The target was an HTH cro/C1-type domain-containing protein from Moraxellaceae.

Target sequence: MRFRDFILKMTPEQLEKYAKAAGTTSGYLKTHLLYGYKEPRRKLRTALVQASNGQVSEQEVLQHFGLYPVQTLPNQNGNEVAI

Starting antibody Fv, with each chain numbered sequentially: VH: QVQLPESGPRLVKPSETLSLTCSVSGEIIRLDRGSYTWIRQHPGKGLEWIGNILDPDFTNYSPSLKTRLTISIDTSKNQFYLRLNSATAADTAVYYCARLHVIPVSPREYTLAMDVWGQGTTVTVSS VL: DIVMTQSPLSLPVTPGEPASISCRSSQSLVDIDGDTLLDWYLQKPGQSPQLLIYLVSNRFSGVPDRFSGSGSGTYFTLKISRVEAEDVGVYYCMQNLDEVFTFGQGTKVEIK

The two are predicted to dock like this:
Amino acid sequence: MRFRDFILKMTPEQLEKYAKAAGTTSGYLKTHLLYGYKEPRRKLRTALVQASNGQVSEQEVLQHFGLYPVQTLPNQNGNEVAI
Amino acid sequence: QVQLPESGPRLVKPSETLSLTCSVSGEIIRLDRGSYTWIRQHPGKGLEWIGNILDPDFTNYSPSLKTRLTISIDTSKNQFYLRLNSATAADTAVYYCARLHVIPVSPREYTLAMDVWGQGTTVTVSS
Amino acid sequence: DIVMTQSPLSLPVTPGEPASISCRSSQSLVDIDGDTLLDWYLQKPGQSPQLLIYLVSNRFSGVPDRFSGSGSGTYFTLKISRVEAEDVGVYYCMQNLDEVFTFGQGTKVEIK
Repeated sequence: MRFRDFILKMTPEQLEKYAKAAGTTSGYLKTHLLYGYKEPRRKLRTALVQASNGQVSEQEVLQHFGLYPVQTLPNQNGNEVAI
Repeated sequence: QVQLPESGPRLVKPSETLSLTCSVSGEIIRLDRGSYTWIRQHPGKGLEWIGNILDPDFTNYSPSLKTRLTISIDTSKNQFYLRLNSATAADTAVYYCARLHVIPVSPREYTLAMDVWGQGTTVTVSS
Repeated sequence: DIVMTQSPLSLPVTPGEPASISCRSSQSLVDIDGDTLLDWYLQKPGQSPQLLIYLVSNRFSGVPDRFSGSGSGTYFTLKISRVEAEDVGVYYCMQNLDEVFTFGQGTKVEIK
């Protein structure tokens, strides 16, 4: 199952239990991990897989954080960002 | 270039619902790449975060407003909305919408920040 | 909620002189991976807030190099090496460590 879909299907109570089992918080998951821009270190990444009880593989977690397209876009502030 | 004009009634009666629209121009709303945020500022005071919409069914709300607050999105209109039920004089403020967007830290690192803000709209809650 | 406390709340300055603003959080802003989730915003008179600094020390696009941020854990500083007239306004620190974002009270920088 894709990591984004796994997060979005859970109730607030289920997400809290999952986050605690992974050593983080539901708020951190929703705010910083849902979009895949902030790659977790190996310890957190392994915990996210293990806490899913087989619903998400290590490869699916890695794919989530690697799905960000490499694209250069100018913005009005002069930054070019890979999105 | 991205712009986030806010709109809605400038005067709201007590006990009524405060309803605002943020119209996103210069980009199409994509919730898989960031989110949109409501922030308010009371007269002569600082900034107060209201909430984020992360997905049509996935929102984060300020605990102090959560029981009265709904943030929603209509991707077909490229707009997102604020509803604050049971308005009181304490809800009188300038309301901003902002984009919570992924920005670069280094070649391989990113973070979220509110990089684009609307011009703000003043809402007065009064009899 | 994480309480953000700024000092001073009012900072009159002479153009060309340095300015320093501090921000203290009620708990560490270091996330599980070791990143510190502290931003600075500037609201110039009559304008909307604008992003100034993100992740403690990174200047947003178009922000002059006279602005610098530093700090760690629970204590953070924004410095302006030489204040210019366009730098007047209210400066806010903000944390987004978790789902609830909080701002400091603001520091009003003005010309004396």

All structures and changes in binding came from computation, and none was measured.

The first step combined heavy P104R with light N96L, and the design ranked about level with the start. Heavy Pro104, in CDR-H3, had made no lasting contact, whereas arginine formed a salt bridge and a backbone hydrogen bond with target Glu80. In CDR-L3, light Leu96 kept the hydrogen bond to target His32, which used the binder's backbone. The added contacts brought no net gain, so the starting design remained the incumbent, the best so far.

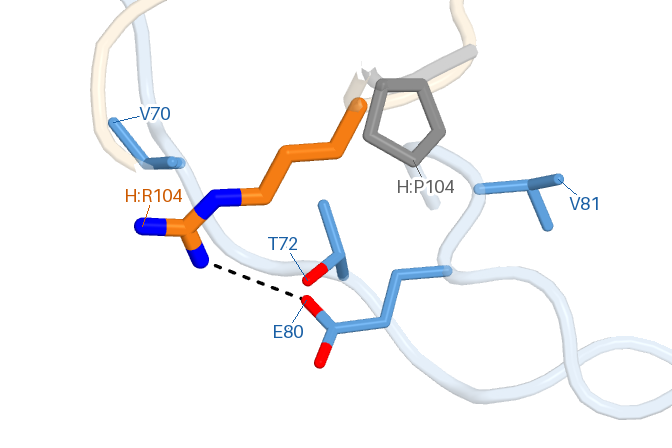
Heavy P104R near target Val70, Thr72, Glu80 and Val81, with the old side chain gray, the new one orange and target residues blue. Each close-up shows one of several predicted models, with close polar atoms joined by dashes; a bond that most other predictions lack is treated as absent in the text.

Heavy R33V with heavy N60S also left the ranking essentially unchanged. In CDR-H1, heavy residue 33 only grazed the target as either arginine or valine. In CDR-H2, serine gave up the hydrogen bond from heavy Asn60 to target Lys30, suggesting that this bond was dispensable here. Neither replacement was kept.

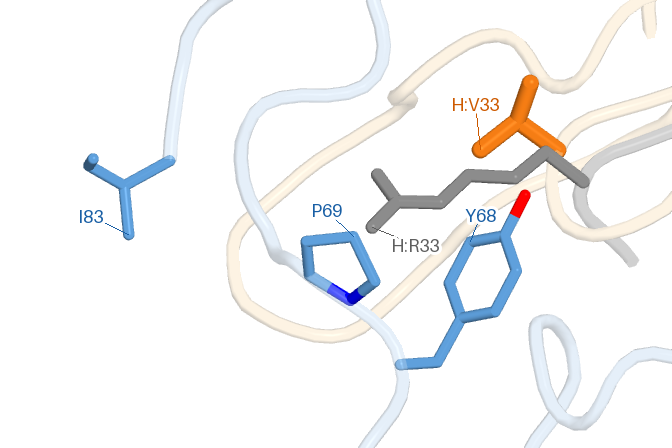
Heavy R33V beside target Tyr68, Pro69 and Ile83.

Next came heavy F58M with heavy P104R, which outperformed the incumbent in silico. Heavy Phe58, in CDR-H2, had rested against target Leu8, Lys30 and Leu34. Methionine kept the first two, and heavy Asn60 gained a hydrogen bond to target Thr31. Heavy Arg104 found no stable partner this time. A flexible hydrophobic chain may have suited the patch better than a rigid ring, although the step did not separate the replacements. Both were carried forward.

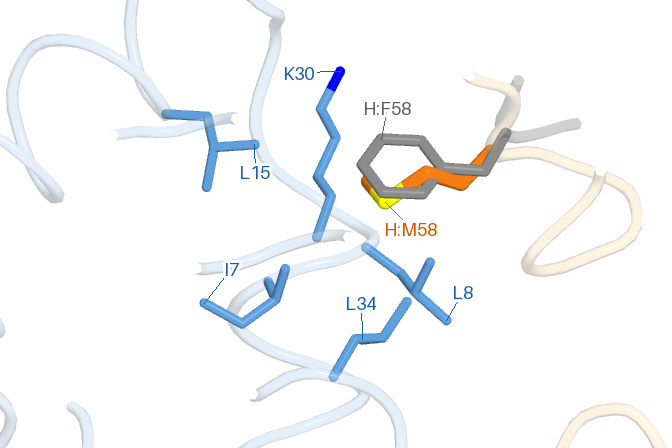
Heavy F58M among target Ile7, Leu8, Leu15, Lys30 and Leu34.

Heavy N60G and light D98L together were expected to reduce affinity sharply. Glycine removed the hydrogen bonds from heavy Asn60 to target Lys30 and Thr31. Light Asp98, in CDR-L3, had hydrogen-bonded to target Thr25, Thr31 and the backbone of Tyr28, while leucine merely leaned on Thr25. The binder shifted, plausibly because two loops lost polar anchors at once, and the incumbent stood.

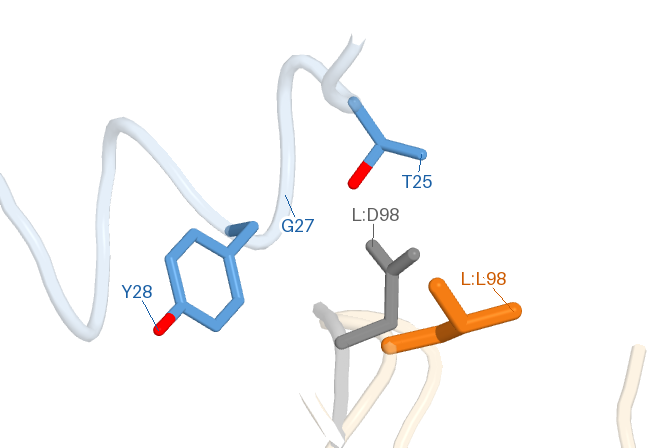
Light D98L next to target Thr25, Gly27 and Tyr28.

With heavy R33K and heavy M58F, the design ranked worse and was set aside. In the incumbent, heavy Arg33 lay against target Tyr35 and bonded to it through its own backbone; lysine held no steady contact. The restored phenylalanine reached target Leu15 and Leu34 as well as Leu8 and Lys30, so broader hydrophobic contact did not guarantee a better rank.

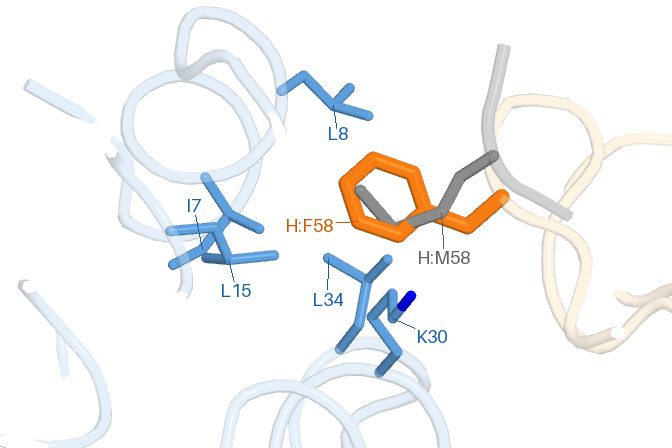
Heavy M58F among target Ile7, Leu8, Leu15, Lys30 and Leu34.

Light D31Y plus light E99W underperformed badly in silico. Light Asp31, in CDR-L1, had packed against target Tyr28 and hydrogen-bonded to it, and light Glu99, in CDR-L3, had formed a salt bridge with target Lys30. The variant could not be placed reliably, so its contacts were unknown. Added aromatic bulk and lost negative charge were both possible causes, and the pair was dropped.

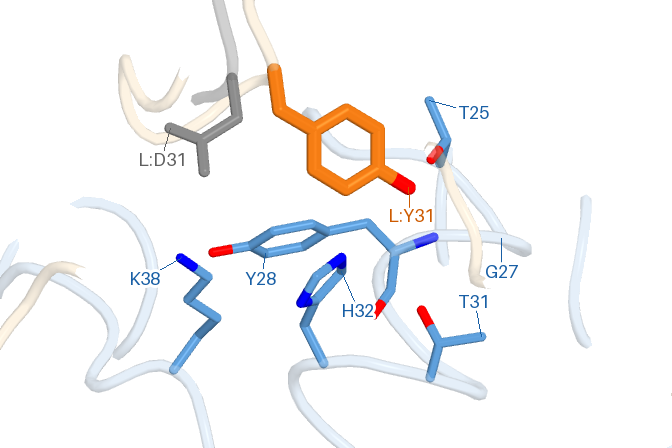
Light D31Y with target Thr25, Gly27, Tyr28, Thr31, His32 and Lys38.

The following step, heavy R108N with light D31R, ranked far worse too. Heavy Arg108, in CDR-H3, had only brushed target Glu39, so suspicion fell on the loss of light Asp31 from target Tyr28. A long, positive side chain might also have been unwelcome near target Lys38. No dependable pose emerged to test that idea, and the incumbent stayed.

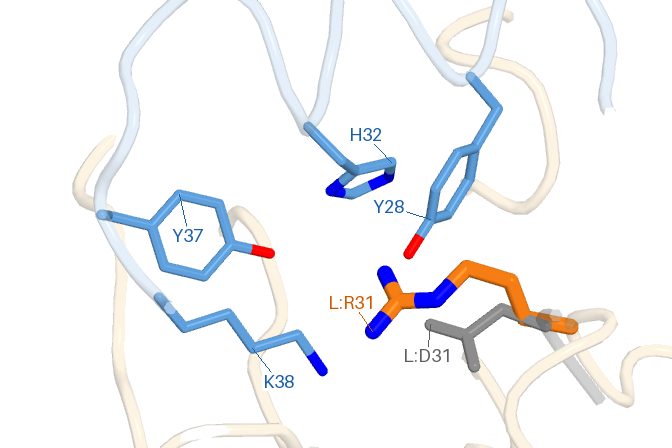
Light D31R, laid onto the earlier design's pose, with target Tyr28, His32, Tyr37 and Lys38.

Heavy L31V with light E99I was expected to leave affinity about the same. Heavy residue 31, in CDR-H1, lost a marginal touch on target Arg4. Light Ile99 exchanged the salt bridge to target Lys30 for packing against Gly27 and Thr31, while heavy Asp57 gained a salt bridge to target Arg4. The charge at light 99 thus appeared replaceable, but neither change was adopted.

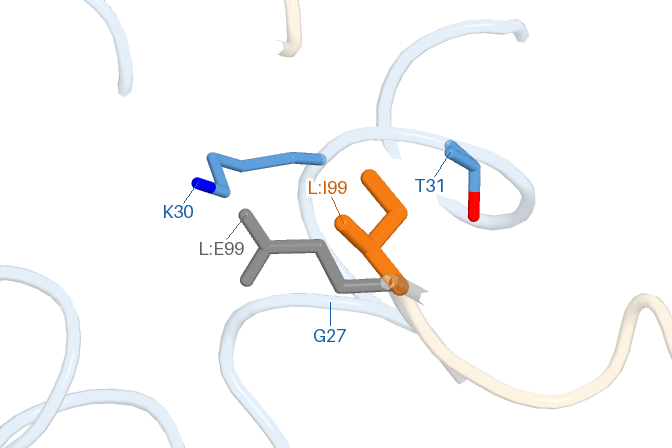
Light E99I beside target Gly27, Lys30 and Thr31.

Two neighboring CDR-H3 replacements, heavy H101N and V102I, made little difference to the ranking. Heavy residue 101 had no persistent contact in either form. Heavy Val102 had touched target Tyr35, Tyr37 and Val70, whereas isoleucine, in a shifted pose, retained only Tyr37. Hydrogen bonds to target Thr31 also disappeared, while heavy Asp32 gained contact with target Arg4. The incumbent was retained.

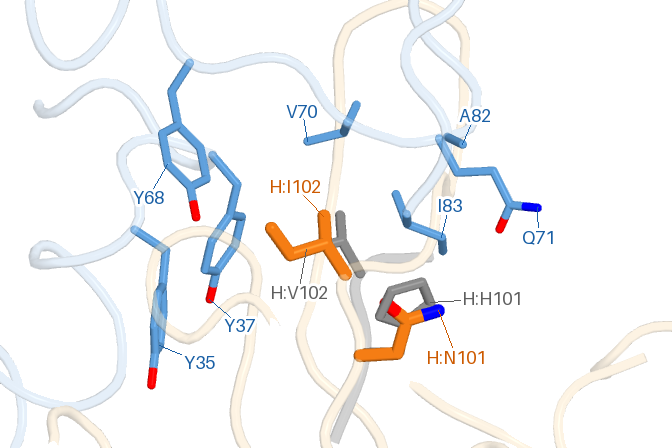
Heavy V102I and H101N with target residues including Tyr35, Tyr37, Val70 and Ala82.

Heavy V102I was then paired with light N96L, and the design ranked better. This time heavy Ile102 kept target Tyr37 and traded Tyr35 and Val70 for Ala82, with which it also made a backbone-to-backbone hydrogen bond. Light Leu96 preserved the backbone bond to target His32 and added packing against it. Extra nonpolar surface probably helped, but each replacement had already appeared in a neutral pair, so neither could take sole credit. This design became the incumbent.

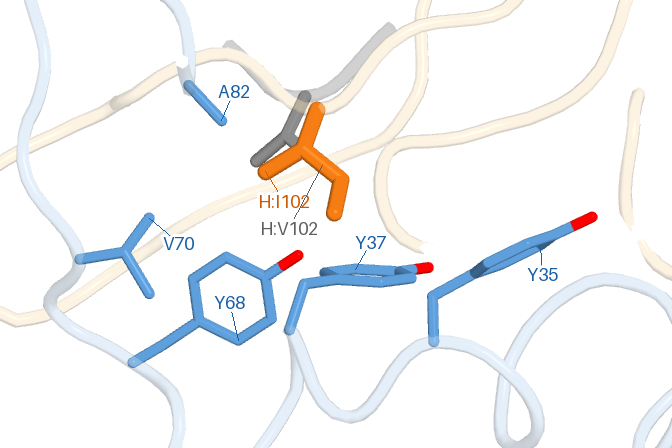
Heavy V102I with target Tyr35, Tyr37, Tyr68, Val70 and Ala82.

For heavy L54E with heavy M58F, a large drop in affinity was predicted. Heavy Leu54 and Met58 had formed a nonpolar CDR-H2 surface against target Leu8, Lys30 and Leu34. The variant had no trustworthy pose and was discarded. Burying a carboxylate there could have been costly, though the returning phenylalanine may have shared the blame.

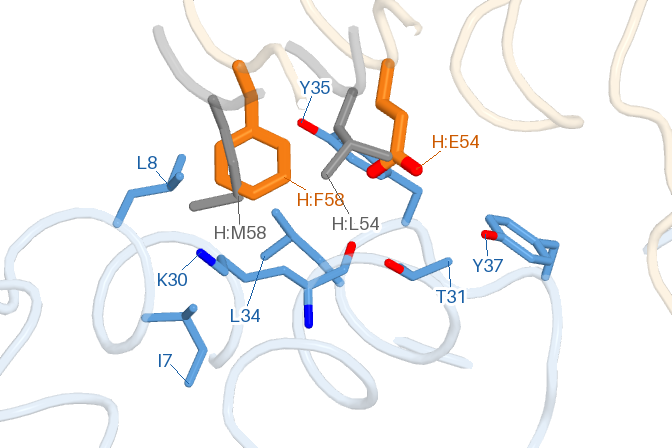
Heavy M58F and L54E with target residues including Leu8, Lys30 and Leu34.

Heavy N60D, made alone, ranked far worse and was not kept. Asparagine had hydrogen-bonded to target Lys30 and Thr31; aspartate formed a salt bridge with Lys30 instead. Since serine had been tolerated earlier, lost hydrogen bonds seemed an incomplete explanation. More likely, stripping water from a charged group at this site cost more than the salt bridge repaid.

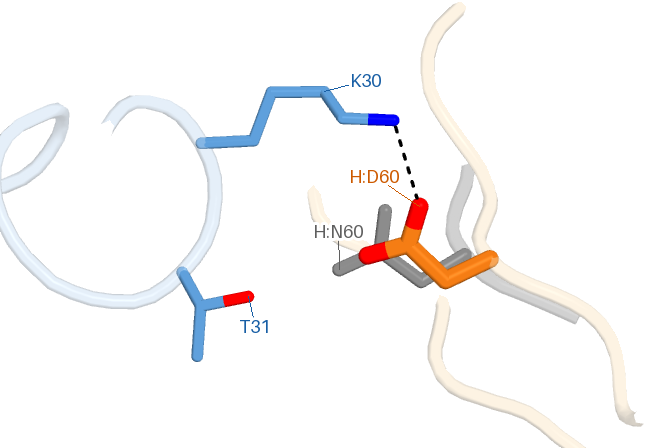
Heavy N60D beside target Lys30 and Thr31.

Heavy S35A together with heavy I103W greatly underperformed the incumbent in silico. Heavy residue 35, in CDR-H1, skimmed target Tyr35 either way. Heavy Ile103, in CDR-H3, had sat against target Val81, but tryptophan found no stable contact. The binder moved, and heavy Arg104 lost its packing against target Glu80. The large ring may have disturbed the loop's fit to the target's C-terminal stretch, and the pair was rejected.

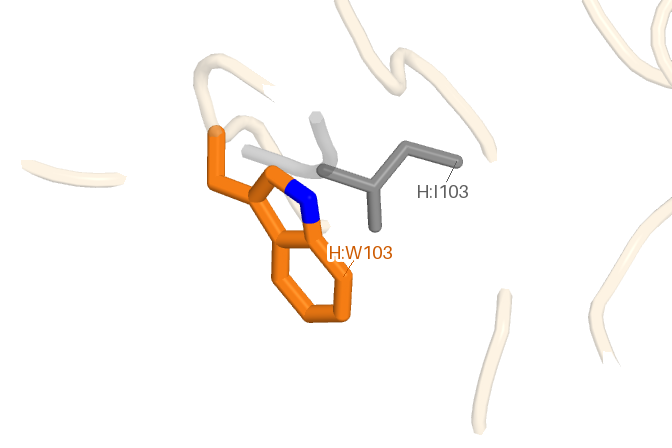
Heavy I103W, with the old binder laid onto the new pose and no target residue close enough to draw.

Heavy L112G and light L37I were expected to reduce affinity. Heavy Leu112, in CDR-H3, had packed against target Tyr35 and Tyr37, while glycine scarcely reached Tyr37. In CDR-L1, light residue 37 switched from target His32 to Lys38. As the pose shifted, heavy Tyr110 lost target Tyr37 and heavy Arg104 lost its salt bridge to target Glu80. Weaker hydrophobic support was a reasonable explanation, and the incumbent held.

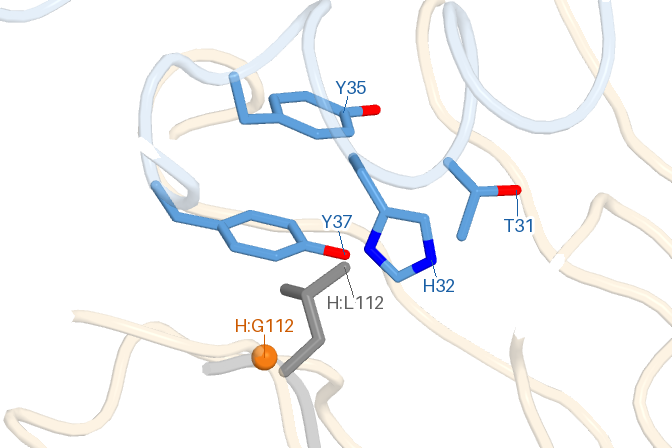
Heavy L112G near target Thr31, His32, Tyr35 and Tyr37.

The single replacement heavy D57N ranked better and was carried forward. Neither aspartate nor asparagine at this CDR-H2 position touched the target consistently. Elsewhere, light Asp33 gained a hydrogen bond to target Tyr28. The improvement belonged to this swap of an acid for an amide, but the local contacts did not explain it.

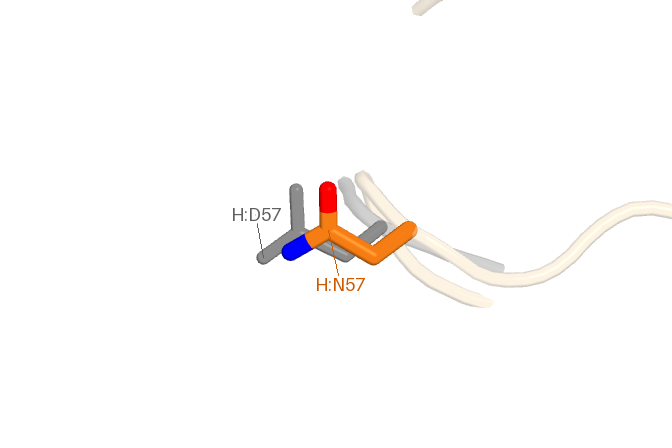
Heavy D57N, with no target residue near enough to be shown.

Light D31S with light L37Y was expected to enhance affinity, and both were kept. Light Ser31 still lay against target Tyr28, although it gave up aspartate's hydrogen bond there and its salt bridge to target Lys38. Light Tyr37 packed against target His32 as leucine had, and heavy Tyr110 gained a hydrogen bond to the backbone of target Val70. An aromatic ring may have suited the histidine. Set beside the tyrosine and arginine variants, serine suggested that small size mattered more than negative charge at light 31.

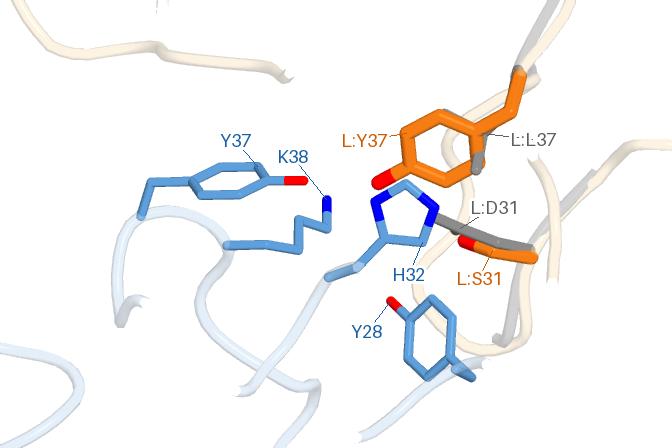
Light L37Y and D31S with target Tyr28, His32, Tyr37 and Lys38.

That design was the best overall and ranked far better than the start, with a confidently predicted interface. It carried heavy D57N, F58M, V102I and P104R, and light D31S, L37Y and N96L.

Final sequence: VH: QVQLPESGPRLVKPSETLSLTCSVSGEIIRLDRGSYTWIRQHPGKGLEWIGNILDPNMTNYSPSLKTRLTISIDTSKNQFYLRLNSATAADTAVYYCARLHIIRVSPREYTLAMDVWGQGTTVTVSS VL: DIVMTQSPLSLPVTPGEPASISCRSSQSLVSIDGDTYLDWYLQKPGQSPQLLIYLVSNRFSGVPDRFSGSGSGTYFTLKISRVEAEDVGVYYCMQLLDEVFTFGQGTKVEIK

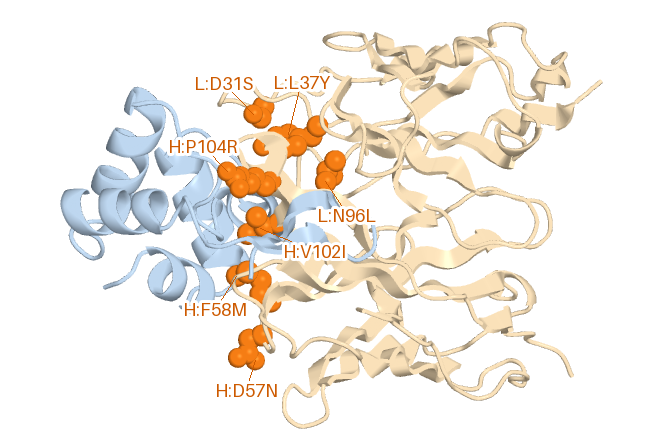
The whole final complex, with the target pale blue, the binder pale orange and side chains that differ from the start as orange spheres.

In the heavy chain, the predictions favored nonpolar side chains at two patches. Heavy Leu54 and Met58 covered target Ile7, Leu8, Lys30 and Leu34, while heavy Ile102, Tyr110 and Leu112 gathered around target Tyr35, Tyr37 and Tyr68. Heavy Ile102 and Arg104 also held target Ala82 and Glu80 through backbone hydrogen bonds. The clearest preference, shown by single replacements, was for neutral asparagine over aspartate at heavy 57 and 60.

In the light chain, they favored a small residue at 31 against target Tyr28, and tyrosine at 37 and leucine at 96 beside target His32. Light Asp33 and Asp35 met the basic stretch around target Lys38, and light Asp98 hydrogen-bonded to target Thr25. Light 99 accepted glutamate or isoleucine.

The predictions argued most directly against aspartate at heavy 60. On the weaker evidence of paired replacements, they also favored avoiding bulk at light 31, leucine at light 98, tryptophan at light 99 or heavy 103, glutamate at heavy 54, phenylalanine at heavy 58, and glycine at heavy 60 or 112.